Interviewer: The target is an RNA-binding protein from Candidatus Bathyarchaeota archaeon: MRKTDRKSRGDLPTVRIGKRGITPSLIKEILKNLKKTGIVKVRILKTGFKDHTAEEIAMNIAEATDSNVTKMIGHTFTLRKAKR

The starting nanobody, numbered sequentially along its chain, is: QVQLQESGGGLVQAGGSLRLSCAASGRTGDIIKMGWYRQAPGKERELVATIDILGGTRYADSVRGRFTIARDNAKNTVYLQMNSLNPEDTAVYYCNAITIADPPILIPSYWGQGTQVTVSS

Predicted starting complex, target first:
């Protein structure tokens, strides 16, 4: 099985949004992963939605981190570093 | 709530330089990205440069190599050094800050009132 891209997806760093929502440390963690690998998976825990949709949360974080949402499945979305 | 104050705009001849400053006040600990945008008459506002909470920078292609964004964390101030200016750089330059809201799920932005930069040929 060719796992080059799928191995990236399966081993992607995952950052979780919990009851504290979006924090400076969450943004720093996302930025560090984007700088290191160019891609990061974000999981929204049930308590992390705070009456907002996954789409709203994803678009806000993508803007804040200069990244693009390349995949969205359920409560998980993937960010890829935007071109410079 | 964050307040932004730009300064440093003015009239300059083509080939010249200017340095813009943007001082942030208020809840500055909530700022996660700052940047500069510009708007020329009859055109849409466009990104010029941004600097994120880790110091990562981004530039519009039209200014790359000529403009430099820098941040002084102690003063909560960002600077835009603009070199090799040409008339196409004429615009109102706006400072922008992206912050974390409380409750923190949306990331609101704040804008300064703008500073005019005019580059004469």
């Amino acid at each position: 099985m060719r796992k080059t891209d799928r191995k990236s997806r399966g081993d992607l760093p995952t950052v979780r949004i919990g009851k504290r929502g979006i924090t400076p440390s969450l943004i720093k963690e996302i930025l560090k992963n984007l700088k290191k690998t160019g891609i990061v998976k974000v999981r929204i825990l049930k308590t992390g939605f705070k009456d907002h949709t996954a789409e709203e949360i994803a678009m806000n974080i993508a803007e804040a981190t200069d990244s693009n949402v390349t995949k969205m499945i359920g409560h998980t979305f993937t960010l890829r570093k935007a071109k410079r | 709530q964050v307040q932004l104050q730009e300064s440093g705009g003015g009239l300059v001849q083509a080939g010249g330089s200017l340095r813009l400053s943007c001082a942030a006040s208020g809840r500055t600990g909530d700022i996660i990205k700052m940047g500069w945008y510009r708007q020329a008459p009859g055109k849409e506002r466009e990104l010029v440069a941004t600097i994120d909470i880790l110091g990562g920078t981004r530039y519009a292609d039209s200014v790359r190599g000529r403009f430099t964004i820098a941040r002084d964390n102690a003063k909560n101030t960002v600077y835009l050094q603009m070199n090799s200016l040409n008339p196409e750089d004429t615009a109102v330059y706006y400072c922008n800050a992206i912050t974390i809201a409380d409750p923190p799920i949306l990331i609101p932005s704040y804008w300064g009132q703008g500073t005019q930069v005019t580059v004469s040929s």

Designer: All structures and effects here are a model's predictions, unverified by measurement.

Interviewer: Suppose I claim that L54P binds better than the starting design. Do you agree?

Designer: I disagree; it's predicted to bind far worse. Leu54, in the binder's CDR2 loop, rests against the target's helical Lys28, Leu31 and Lys32. With proline, no reliable pose emerges. Proline probably gives up that greasy contact and constrains the loop.

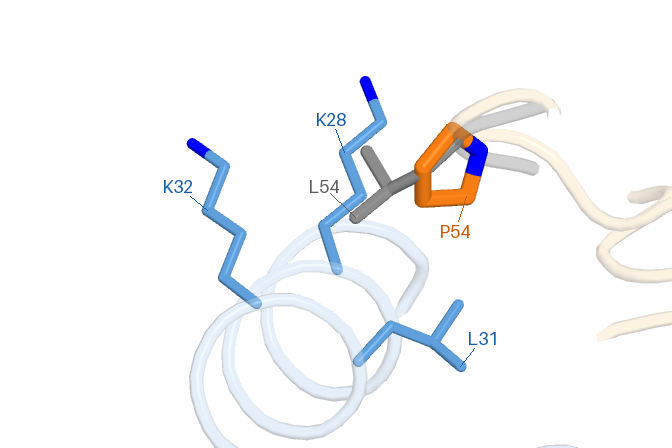
L54P overlaid on the earlier pose near target Lys28, Leu31 and Lys32, with the old side chain gray, the new orange and the target blue. Each close-up shows one of several predicted models, with close polar atoms joined by dashes; the text counts only contacts that most of the models share.

Interviewer: Does K33M+L106P help, hurt or do neither?

Designer: It hurts badly in the model. CDR1's Lys33 forms a salt bridge with target Asp66 and a hydrogen bond to the Glu63 backbone. Methionine merely leans on Asp66. In CDR3, Pro106 loses leucine's contact with target His52. Either change could be responsible.

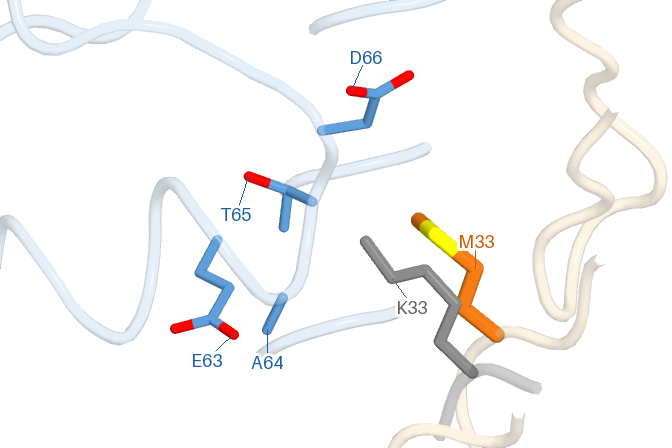
K33M beside target Glu63, Ala64, Thr65 and Asp66.

Interviewer: Would K33N+D52M improve, impair or maintain binding?

Designer: It likely impairs it severely. The shorter Asn33 makes neither of lysine's bonds. In CDR2, Met52 keeps aspartate's contact with target Leu31, adds Thr65 and removes a negative charge near Asp66, but that apparent relief doesn't rescue the pair.

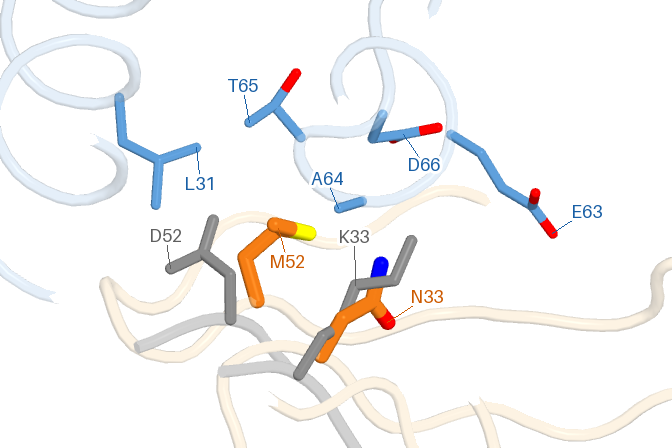
K33N+D52M near target Leu31 and Glu63 through Asp66.

Interviewer: Is binding better or worse after K33Y?

Designer: Neither; it's expected to be similar, and the incumbent stays. Tyrosine only grazes target Ala64 and Asp66, so lysine's bonds seem dispensable here. New contacts, such as binder Asp30 against target Pro24, may compensate.

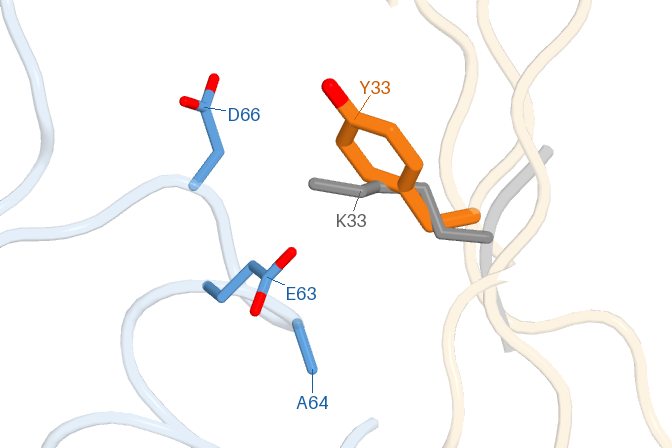
K33Y beside target Glu63, Ala64 and Asp66.

Interviewer: Say G29A+K33M beats the incumbent. Agree or disagree?

Designer: Disagree; predicted binding is worse. CDR1's position 29 has no lasting target contact either way, and Met33 just brushes target Ala64. Binder Ile107 also loses its backbone hydrogen bond to target Asn60. Since tyrosine was tolerated, losing lysine's bonds is an incomplete explanation.

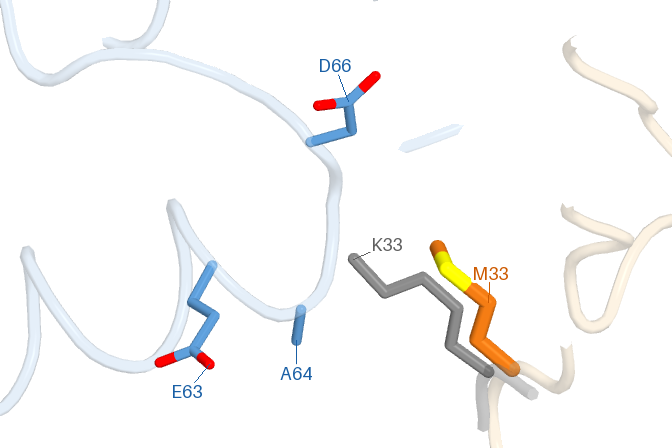
K33M near target Glu63, Ala64 and Asp66.

Interviewer: How do you rate L54F+P104F?

Designer: It's predicted to hurt greatly. Phe54 keeps target Lys28 and Leu31 but loses Lys32. In CDR3, Phe104 gives up proline's backbone hydrogen bond with target Ile22, and neighboring Ile105 leaves target Lys50 and His52. Either ring may fit poorly.

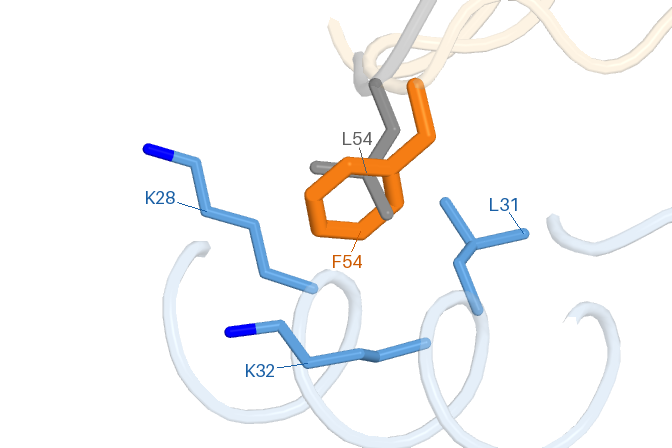
L54F against target Lys28, Leu31 and Lys32.

Interviewer: What's your estimate for D52N+P104G?

Designer: It likely improves binding, and becomes the incumbent. Asn52 still touches target Leu31 and now hydrogen-bonds to Asp66, which aspartate's charge would repel. Gly104 loses the backbone bond to target Ile22 in this pose, while binder Lys33 gains a salt bridge with target Glu63. Charge relief is a plausible cause, though glycine's flexibility could contribute.

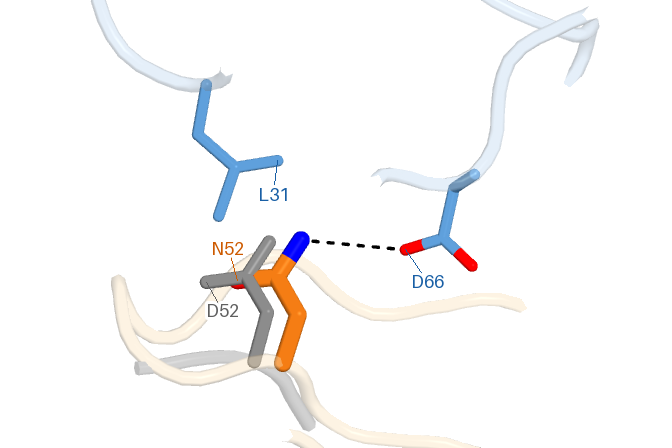
D52N beside target Leu31 and Asp66.

Interviewer: Better or worse with G56E added?

Designer: Better, the model says, so it carries forward. Gly56 in CDR2 makes no steady contact, whereas glutamate reaches target Lys81 in a salt bridge. That opposite charge probably helps, even though binder Asn52 loses its hydrogen bond to Asp66.

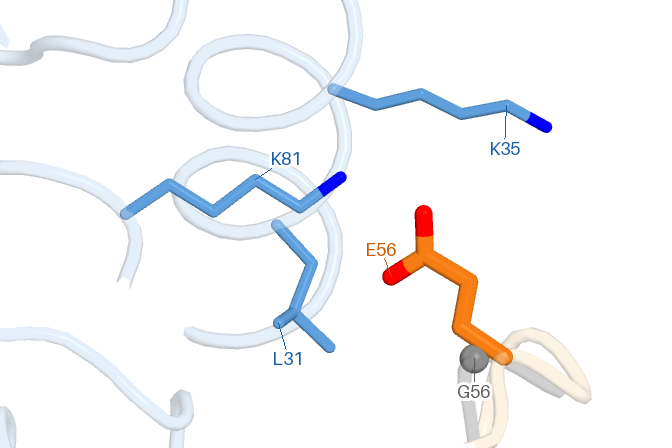
G56E with target Leu31, Lys35 and Lys81.

Interviewer: Would you agree that R58W+I100S is a better binder?

Designer: No, it's computed to be worse. CDR2's Arg58 bridges to target Asp66 and hydrogen-bonds to the Lys83 backbone; tryptophan retains only the contact with Arg84. In CDR3, Ile100 covers target Ile22, Thr23 and Pro24, and the small, polar serine loses Ile22. Both losses could matter.

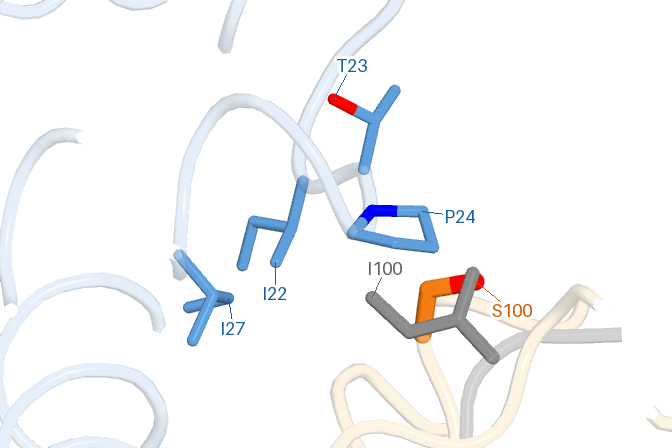
I100S near target Ile22, Thr23, Pro24 and Ile27.

Interviewer: Is L106F+I107N helpful, harmful or neutral?

Designer: Very harmful, by prediction. Leu106 touches target His52, Ile57 and Asn60, but phenylalanine keeps only His52. Asn107 hydrogen-bonds to Asn60 yet abandons isoleucine's packing on target Ile22 and Ile27. Polar bonds seem a poor substitute for this hydrophobic fit.

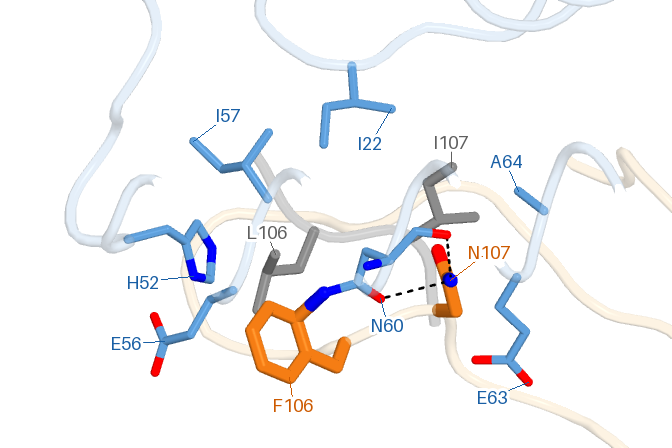
L106F+I107N among target Ile22, His52, Glu56, Ile57, Asn60, Glu63 and Ala64.

Interviewer: Does N52W improve, impair or maintain binding?

Designer: It likely impairs it sharply. Asn52 only skims target Leu31, while tryptophan presses on Leu31, Ala64, Thr65 and Asp66. Binder Gly104 loses its backbone bond to target Ile22, which had returned in the incumbent. The large ring may push the binder out of position despite touching more.

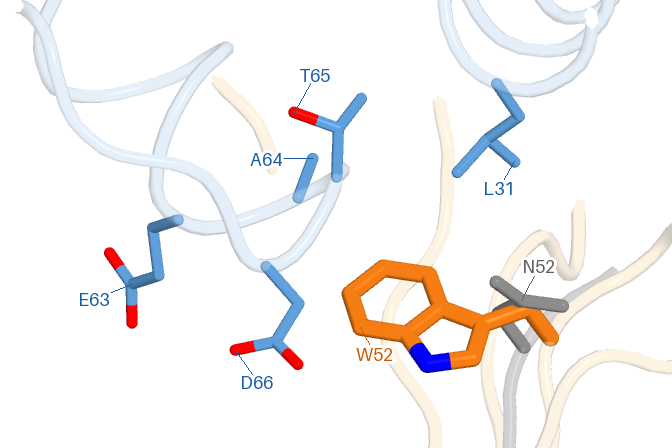
N52W against target Leu31 and Glu63 through Asp66.

Interviewer: Would the binder do better or worse after E56Y?

Designer: Worse, according to the model. Tyrosine trades the salt bridge with target Lys81 for packing on Leu31 and Lys35. With lysines nearby, an acid apparently suits this spot better than a ring.

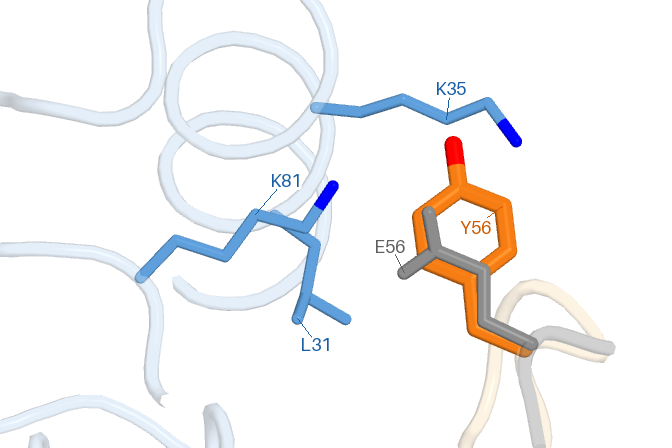
E56Y near target Leu31, Lys35 and Lys81.

Interviewer: My next claim is that I98L+I100M outperforms the incumbent.

Designer: Agreed; it's predicted to bind better and takes over. In CDR3, Leu98 still meets target Glu63 and Ala64, and Met100 still covers Ile22, Thr23 and Pro24. Binder Pro103 gains target Thr23, although binder Glu56 loses its salt bridge. The new shapes may settle better, but the contacts don't show which matters.

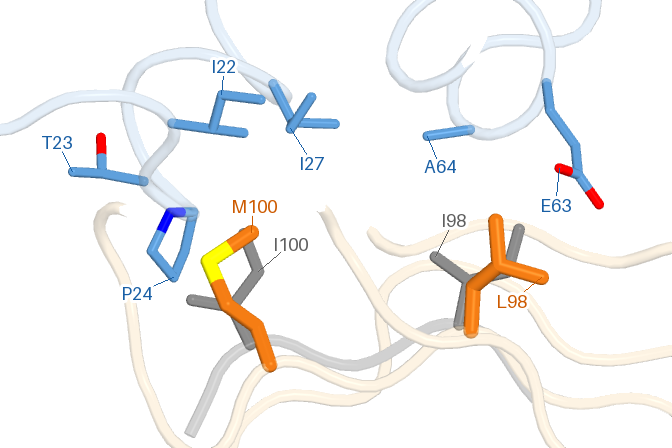
I98L+I100M beside target Ile22, Thr23, Pro24, Ile27, Glu63 and Ala64.

Interviewer: What's your rating of G104Y+I105W?

Designer: It hurts heavily in the prediction. Tyr104 exchanges the backbone bond with target Ile22 for contact with Lys50. Ile105 only brushes Ile22, and tryptophan only brushes target His52. The added bulk seems to displace CDR3, as binder Pro103 also leaves target Thr23.

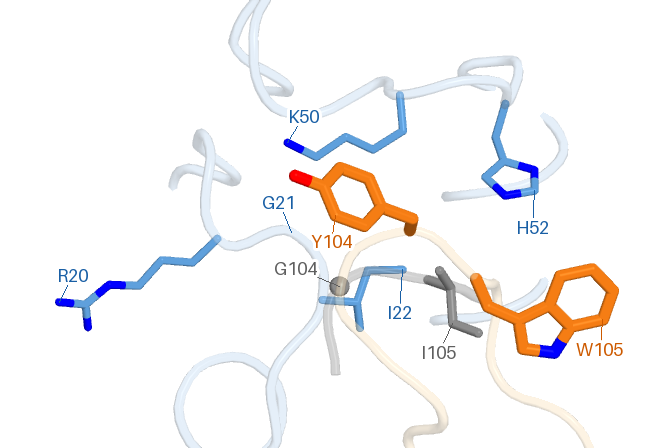
G104Y+I105W near target Arg20, Gly21, Ile22, Lys50 and His52.

Interviewer: Can you estimate the effect of N52T?

Designer: It likely maintains binding, so Asn52 stays. Threonine touches target Leu31 as asparagine does, suggesting that either compact, neutral residue fits. Binder Glu56 forms salt bridges with target Lys35 and Lys81, without a clear overall gain.

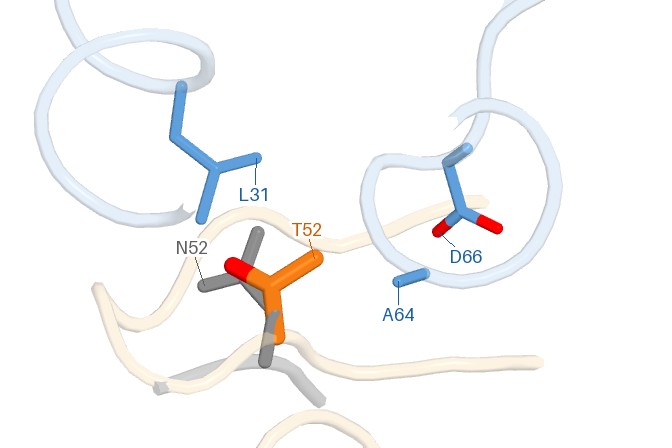
N52T beside target Leu31, Ala64 and Asp66.

Interviewer: And is K33Y+G104F better or worse?

Designer: Far worse, the model suggests. Tyr33 loses lysine's bonds to target Glu63 and Asp66. Phe104 loses the backbone bond to target Ile22, and binder Pro103 leaves Thr23 and Pro24. K33Y alone was neutral, so I suspect phenylalanine, though that comparison had a different background.

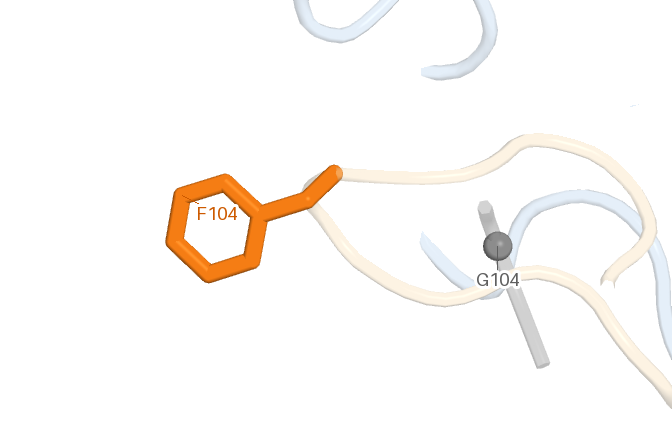
G104F with the old binder overlaid on the new pose, and no target residue near enough to draw.

Interviewer: Which design is best overall?

Designer: The mutant carrying D52N+G56E+I98L+I100M+P104G, predicted to bind far better than the start, with a confidently modelled interface: QVQLQESGGGLVQAGGSLRLSCAASGRTGDIIKMGWYRQAPGKERELVATINILGETRYADSVRGRFTIARDNAKNTVYLQMNSLNPEDTAVYYCNALTMADPGILIPSYWGQGTQVTVSS

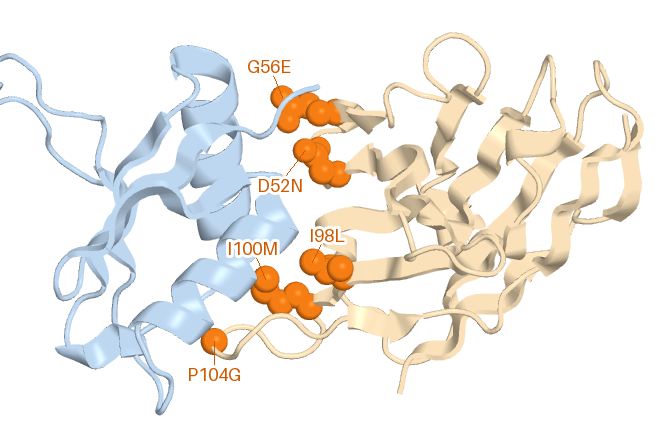
The final complex, with the target pale blue, the binder pale orange and changed side chains as orange spheres.

Interviewer: What does this target want from a binder?

Designer: The predictions favor non-aromatic, hydrophobic side chains along its helices and nearby loop: Leu54 on target Lys28, Leu31 and Lys32; Leu98 on Glu63 and Ala64; Met100 on Ile22 through Pro24; and Leu106 and Ile107 around Ile22, Ile27, Ile57 and Asn60. Binder Gly104 and Ile107 add backbone hydrogen bonds.

Near target Asp66, they favor the binder's positive Arg58 and Lys33, though Lys33 is replaceable in the starting design, and a compact, neutral residue at 52. Binder position 56 prefers glutamate, even if its salt bridges come and go.

They disfavor proline at 54, tryptophan at 52 and tyrosine at 56. Rings at 104 and polar residues at 100 or 107 also look risky, though those appear only in paired mutations.